Researcher: A phenylalanine on a strand of the target lies at the heart of this site, with binder side chains gathered around it. The target is a META domain-containing protein from Rhodospirillales, and the design is an 85-residue minibinder.

Target sequence: MSKLFSLILGTLLFAACTAETPDSFVGKEYKLQNAPANAEITLGFDGKENRFFGKSAINNYFGSYTLDGDKITFGPAGATMMAGPQELMTAEQEYLQFLPTVKQFKLDGEKLTLSGADGKELVFEETGTVSEN

Starting binder: GITIEYEPKDDYVIIYVYVDDPNIKYYKVFFAAQDAVLEADEKYDVDPDNIFVVKIYIPGKPPQRFAVTIDDDMIIFRPLPPENN

Backbone model:
Amino acid sequence: MSKLFSLILGTLLFAACTAETPDSFVGKEYKLQNAPANAEITLGFDGKENRFFGKSAINNYFGSYTLDGDKITFGPAGATMMAGPQELMTAEQEYLQFLPTVKQFKLDGEKLTLSGADGKELVFEETGTVSEN
Amino acid sequence: GITIEYEPKDDYVIIYVYVDDPNIKYYKVFFAAQDAVLEADEKYDVDPDNIFVVKIYIPGKPPQRFAVTIDDDMIIFRPLPPENN
Repeated sequence: MSKLFSLILGTLLFAACTAETPDSFVGKEYKLQNAPANAEITLGFDGKENRFFGKSAINNYFGSYTLDGDKITFGPAGATMMAGPQELMTAEQEYLQFLPTVKQFKLDGEKLTLSGADGKELVFEETGTVSEN
Repeated sequence: GITIEYEPKDDYVIIYVYVDDPNIKYYKVFFAAQDAVLEADEKYDVDPDNIFVVKIYIPGKPPQRFAVTIDDDMIIFRPLPPENN
């Protein structure tokens, strides 16, 4: 009789314990919101290694990052160097110049915010997972 | 998988990147190419210009060629015209 009562209480505690899952951008892809010139700027995070990649309006870019809690450091990016329309090249240059200034990130559901130089923030929205293809 | 071959020349290194999966994501190919460039830079005594030629072969796609340089820890892939187009 008293054992049945304890079982119900234990079930409630188990459900509460499963509610705390760390947020992670690992293995996810994101698209920059409000990009200049409506540029397609994406940022993806490989699921296996601390690697980032994306499209910076015109070119592909890729590199490694490090984490320390909510602090992120983007290392030097490799990139392709294709030419395109001037307004897209300007948007690309501004984005790629901002990335090495980033110091912190914030996750809020599907939104990723990167904070960098002079308090500038870029807000990305999740578009999918990397491991699907 | 991805298979890497190196062909060192007097002044530069040719890096062959053979992909066997036609559905591979491009970012994985570029990471493999980047790793191969860094390995070649460590292995071979090339000219200080650190010039590499990367040739990428993906099934069902035209071959891609890049002139690759390491510039202050950045690896830049500049497209080259197709060979004997």

How do they meet?

Modeller: Every structure and effect here is predicted, and none rests on a binding measurement. The binder's first helix sets F30, F31 and Q34 against that phenylalanine, target F62, while D35 forms a salt bridge with target R51. The binder's fifth strand pairs with a target strand through backbone hydrogen bonds from I75 and F77. Residues belong to the binder unless I call them the target's, and the template is the best design so far.

Researcher: If the starting design acquires D73T, which way does binding move?

Modeller: Probably nowhere; the prediction is flat and the template stays. In its loop, D73 rests against target P76, whereas threonine only grazes target P76 and A77. That contact seems to matter little.

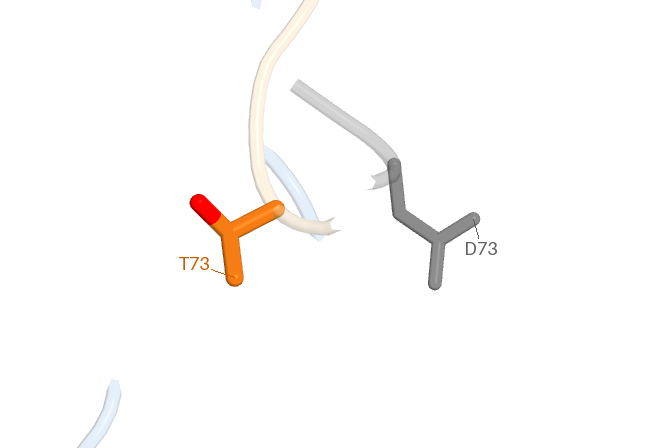
D73T, with the old binder laid onto the new pose, the old side chain gray and the new orange; target residues, blue in close-ups, are too distant to appear. Throughout, dashed lines are the polar contacts of just the one model drawn; a bond that most other predictions lack is treated as absent in the text.

Researcher: Is binding gained or reduced with F31Y and F77E together?

Modeller: Sharply reduced, in the prediction. Helix residue F31 touches target R51, F62 and G63, and strand residue F77 lies against target F62, A79 and T80. The variant cannot be placed reliably on the target. Putting a charge in a greasy patch is a plausible cause, but either mutation could be responsible.

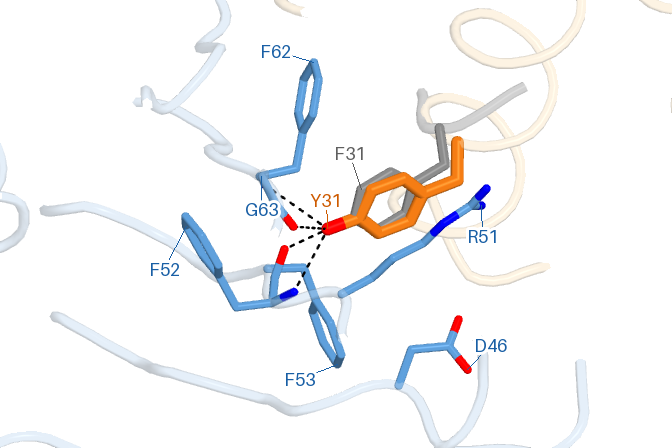
F31Y beside target D46, R51, F52, F53, F62 and G63.

Researcher: Does the R78K variant lose or gain affinity relative to the template?

Modeller: Neither is predicted, so it is not kept. R78, on the pairing strand, leans on target M81. Lysine only brushes it, while K28 picks up a hydrogen bond to the backbone of target N133. Either long, positive side chain appears acceptable.

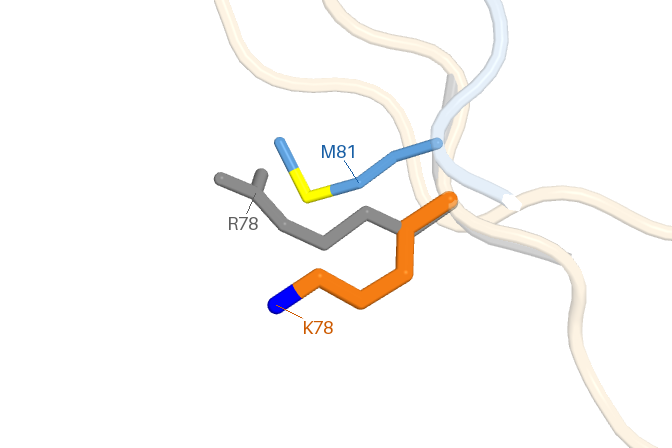
R78K beside target M81.

Researcher: Suppose the template takes Q34L and I75L. Where does binding go?

Modeller: Far upward, by prediction, and this becomes the template. On the helix, L34 keeps glutamine's contact with target F62 and also reaches target A77, both good partners for a nonpolar side chain. On the strand, L75 keeps the backbone hydrogen bond to target A79 and adds one to target A77, while M74 settles against target P76 and G78. The mutations arrive together, so neither gets sole credit.

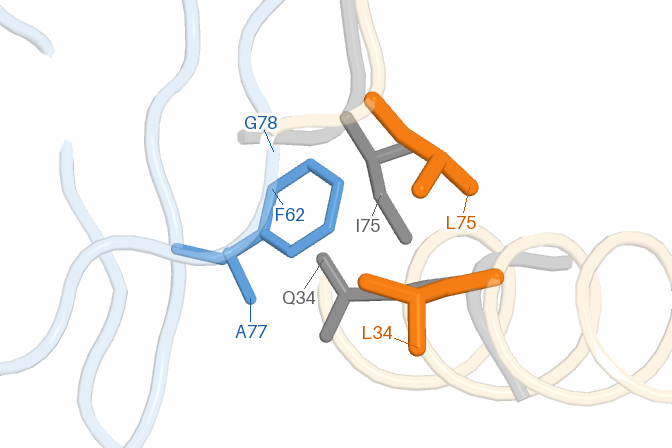
Q34L and I75L with target F62, A77 and G78.

Researcher: Is binding gained or reduced with D73N?

Modeller: A gain is predicted, and N73 joins the template. The local contacts do not explain it: aspartate skims target P76 and A77, and asparagine skims only the latter. Elsewhere some contacts lapse, but Y26 meets target N60, and target D46 gains a salt bridge from K28 and a contact from F31. Removing the charge is unlikely to be the whole reason, since threonine does that too.

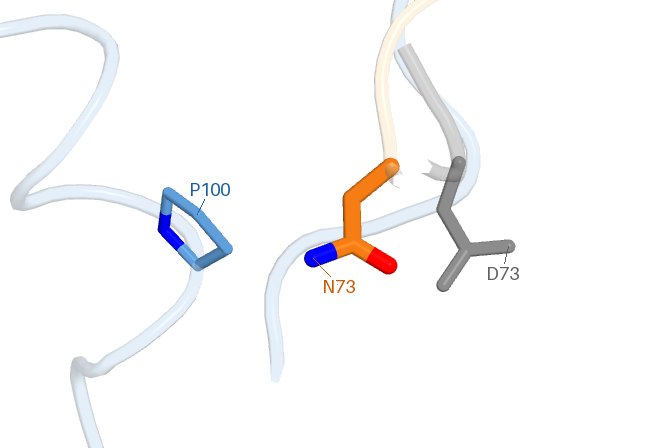
D73N with target P100, the old binder laid onto the new pose.

Researcher: Does R78Y lose or gain affinity?

Modeller: It loses predicted affinity. Tyrosine lies against target M81 as arginine does, but the K28 salt bridge goes, along with F31's contacts to target D46 and F52. Given that lysine is tolerated, this strand position may prefer a flexible, positive side chain to a ring.

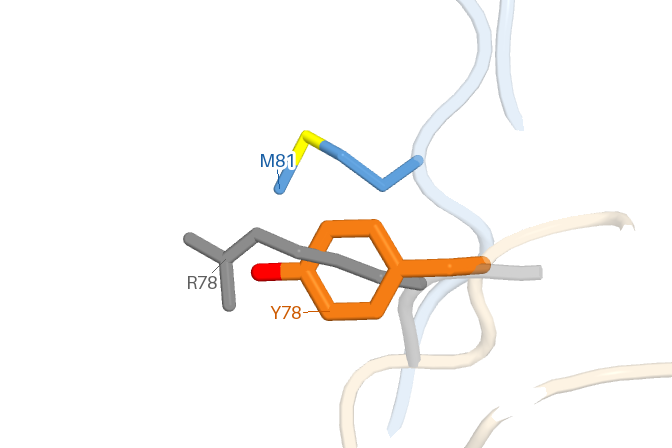
R78Y beside target M81.

Researcher: If I24L and L38F enter the template, which way does binding move?

Modeller: It is expected to stay level, so neither is carried forward. Loop position 24 has no lasting contact with the target in either form. At helix position 38, phenylalanine rests on target P76 just as leucine does, with no evident benefit from the ring.

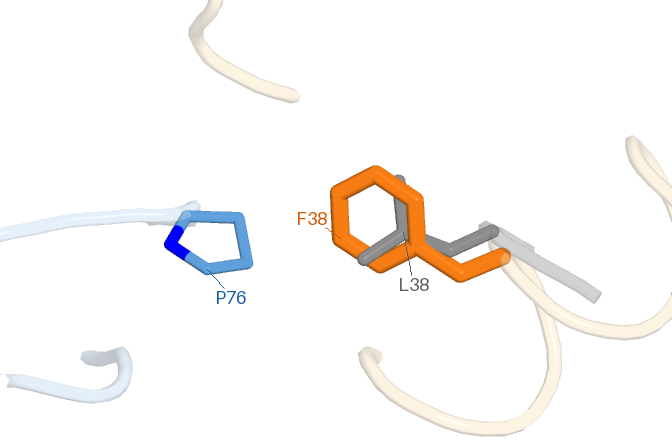
L38F beside target P76.

Researcher: Is binding gained or reduced with L34I?

Modeller: Greatly reduced, as modelled. Isoleucine still touches target F62 but no longer reaches target A77. Along the helix, L38 loses target P76, and F31 loses target D46 and F52. Isoleucine branches next to the backbone, so I infer that shape matters here as well as greasiness.

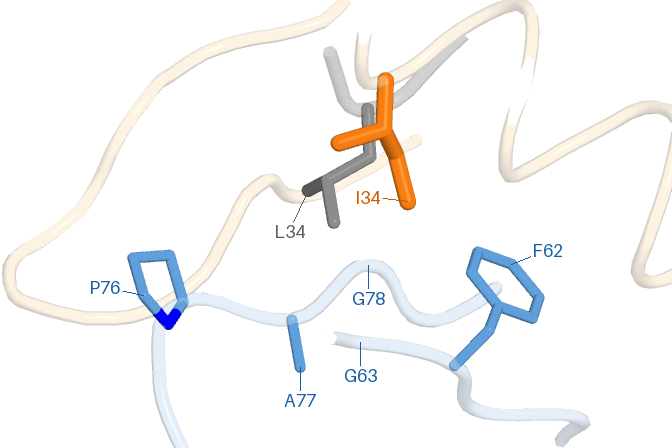
L34I with target F62, G63, P76, A77 and G78.

Researcher: Does the L75D variant lose or gain affinity?

Modeller: It is predicted to lose a great deal. The backbone hydrogen bonds to target A77 and A79 survive, yet Y26 leaves target N60 and the K28 salt bridge breaks. Aspartate is charged and generally poor in strands, so it may unsettle how the binder holds its strand and helix together.

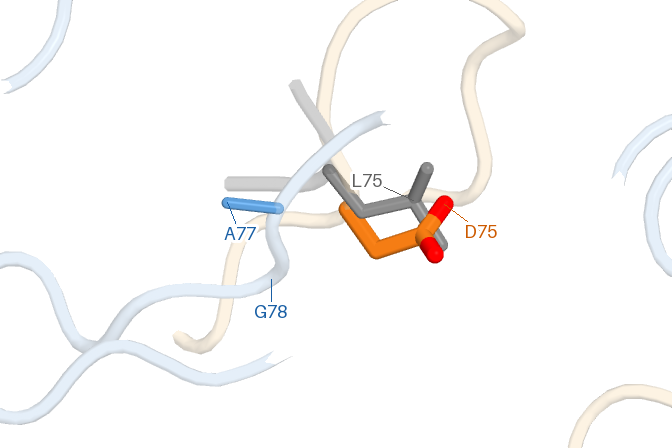
L75D beside target A77 and G78.

Researcher: With D35A in the template, which direction would binding take?

Modeller: Downward, the prediction says. D35 reaches from the helix to form a salt bridge with target R51, while alanine makes no lasting contact. Losing that charge pair is the likely cost, although other helix contacts also shift.

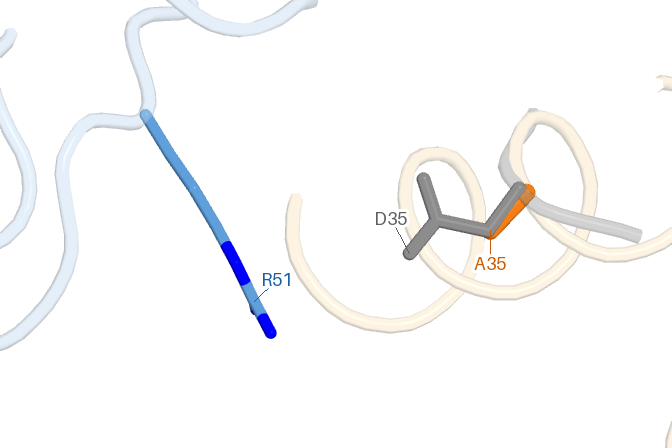
D35A beside target R51.

Researcher: Is binding gained or reduced with F77Q?

Modeller: Predicted binding is sharply reduced. F77 nestles against target F62, A79 and T80, and its backbone bonds to target A79 and M81. With glutamine, no dependable binding arrangement emerges. This mutation stands alone and adds no charge, which suggests that the large nonpolar ring itself is an anchor.

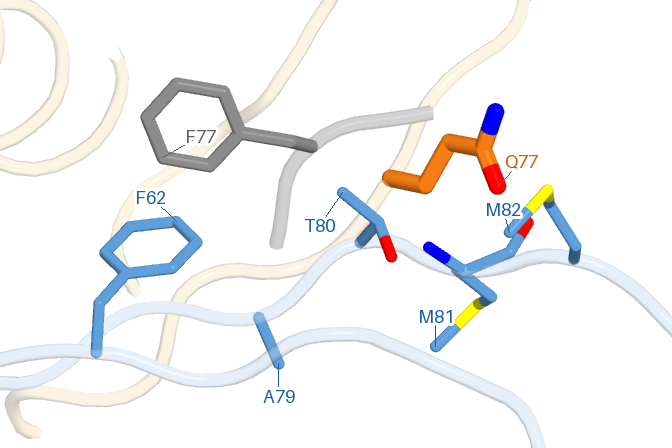
F77Q laid onto the earlier design's pose, with target F62, A79, T80, M81 and M82.

Researcher: Does a variant with N23D and Y26L lose or gain affinity?

Modeller: It loses heavily in the prediction. N23 has no stable target contact, whereas D23 makes a backbone hydrogen bond from its loop to target N133. On the helix, leucine only grazes target N60, where tyrosine sits against it, and the K28 salt bridge disappears. This pair alone cannot show which mutation is responsible.

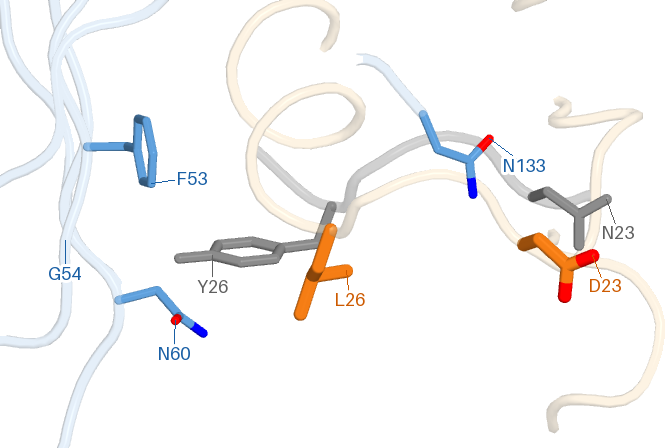
N23D and Y26L with target F53, G54, N60 and N133.

Researcher: If the template acquires L75N, where does binding go?

Modeller: Far downward, as computed. Like aspartate, asparagine keeps the backbone bonds to target A77 and A79, while Y26 loses target N60 and K28 its salt bridge. Asparagine is neutral, so charge alone cannot explain both results. The position seems to need a nonpolar side chain suited to a strand.

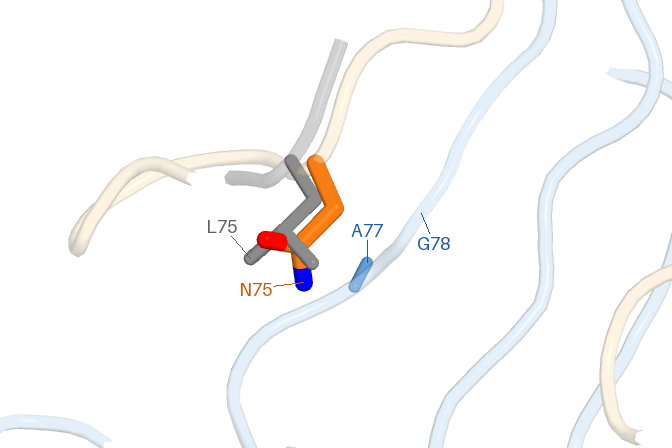
L75N beside target A77 and G78.

Researcher: Is binding gained or reduced with N23E plus Y26D?

Modeller: A large reduction is predicted. E23 makes only a glancing new contact with target N133, D26 gives up tyrosine's contact with target N60, and the K28 salt bridge is lost. The missing ring is a suspect, but again two positions change at once.

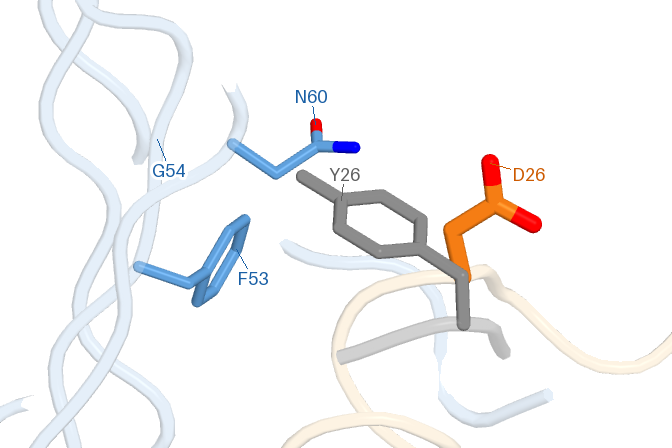
Y26D with target F53, G54 and N60.

Researcher: Does L38M lose or gain affinity against the template?

Modeller: It is expected to lose affinity. Leucine rests on target P76 from the helix, whereas methionine finds no settled contact. Since phenylalanine keeps that contact, methionine's greater flexibility may be the drawback.

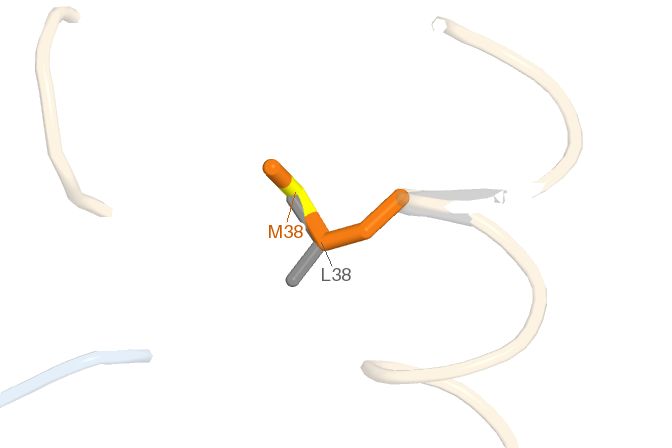
L38M, with the old binder laid onto the new pose and no target residue near enough to draw.

Researcher: Suppose the template takes Y26L alone. Which way does binding move?

Modeller: Steeply downward, in the prediction. Leucine fails to hold tyrosine's contact with target N60, and K28 and F31 both let go of target D46. Replacing Y26 is therefore enough without any change at position 23. Its broad ring may help seat this end of the helix in a way that leucine and aspartate cannot.

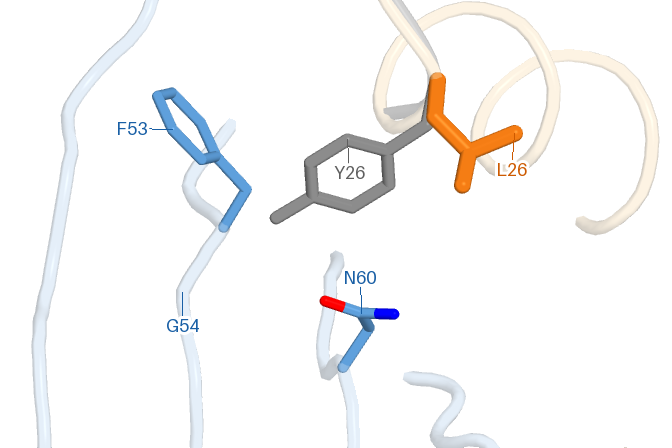
Y26L with target F53, G54 and N60.

Researcher: Is binding gained or reduced with M74K?

Modeller: Much reduced, as modelled. On the pairing strand, M74 lies over target A77 and G78, while lysine merely brushes target A77, and several helix contacts rearrange. Alanine and glycine offer no countercharge, so this surface probably suits an uncharged, greasy side chain.

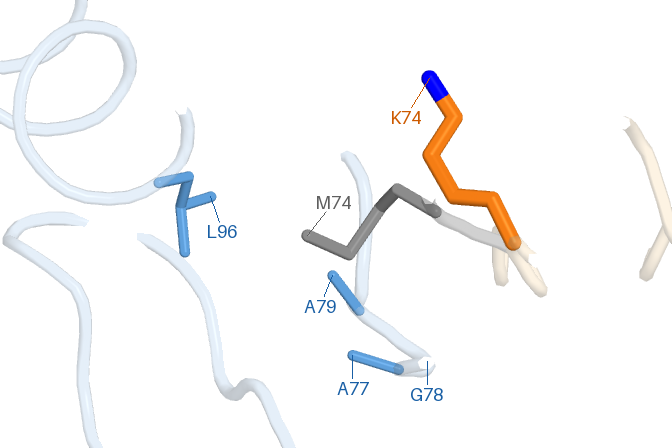
M74K with target A77, G78, A79 and L96.

Researcher: Does the I76L variant lose or gain affinity?

Modeller: It gains predicted affinity and becomes the template. Both side chains reach from the strand to target M81, so the contacts do not explain the gain. Leucine may simply fit the methionine more comfortably.

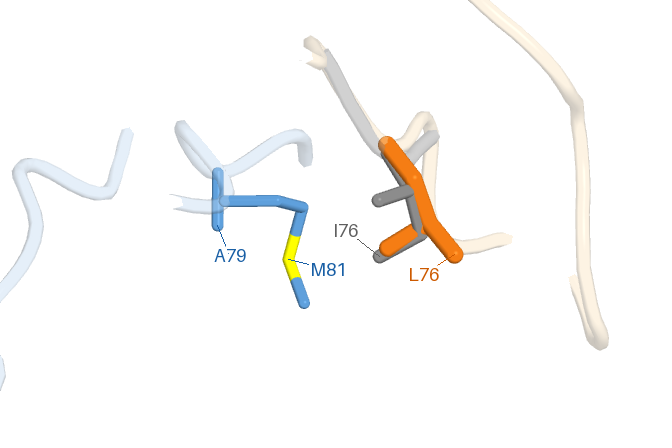
I76L beside target A79 and M81.

Researcher: If that template acquires L75P, which way does binding move?

Modeller: A long way down, by prediction. Proline touches target G78 and keeps the backbone bond to target A79, but leucine's bond to target A77 is gone. Proline has no backbone amide hydrogen to donate and fits strands poorly, which probably disrupts the pairing.

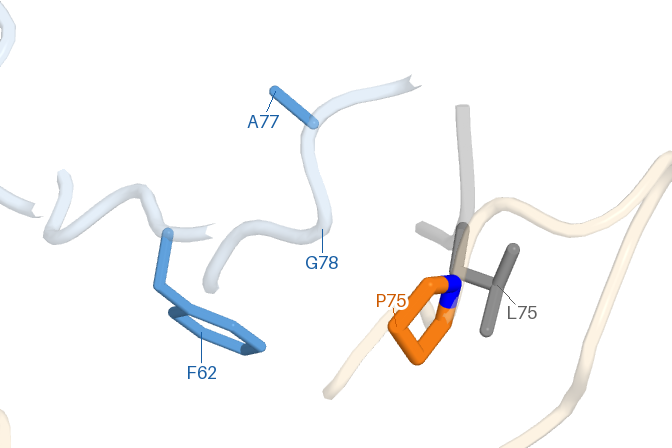
L75P with target F62, A77 and G78.

Researcher: Which design comes out best overall?

Modeller: The one carrying Q34L, D73N, I75L and I76L. Its predicted binding is far better than the starting design's, and its interface is modelled with confidence.

Final binder: GITIEYEPKDDYVIIYVYVDDPNIKYYKVFFAALDAVLEADEKYDVDPDNIFVVKIYIPGKPPQRFAVTIDDNMLLFRPLPPENN

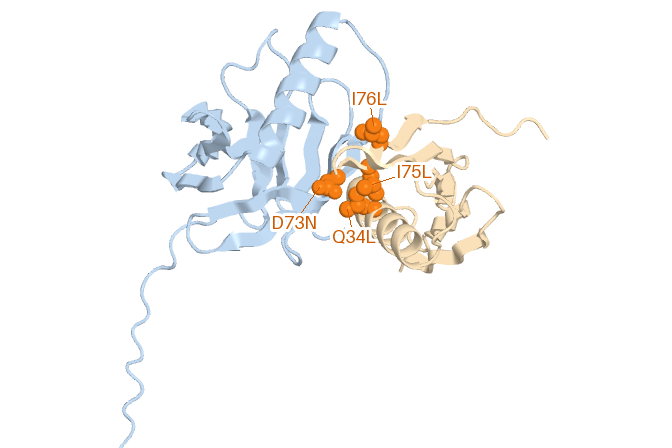
The whole final complex, with the target pale blue, the binder pale orange and the side chains that differ from the start as orange spheres.

Researcher: What does this target want from a binder?

Modeller: The predictions favor a helix and a paired strand that close around target F62. On the strand, they favor the ring of F77 and a backbone able to hydrogen bond with target A77, A79 and M81. Nonpolar neighbors complete it: methionine at 74 over target A77 and G78, leucine at 75, and leucine at 76 against target M81. Arginine or lysine serves at 78, and asparagine is preferred at 73 for reasons that remain unclear.

On the helix, they favor tyrosine at 26 against target N60, leucine at 34 spanning target F62 and A77, aspartate at 35 opposite target R51, and leucine or phenylalanine at 38 on target P76. F30 and F31 add aromatic packing on target F62, and K28 pairs with target D46, though no variant isolates their contributions.

They disfavor polar or charged replacements at 74, 75 and 77, proline at 75, and removing the ring at 26 or the acid at 35. Tyrosine at 78, isoleucine at 34 and methionine at 38 also lower predicted binding, and the last two suggest that a nonpolar side chain still needs a shape that fits.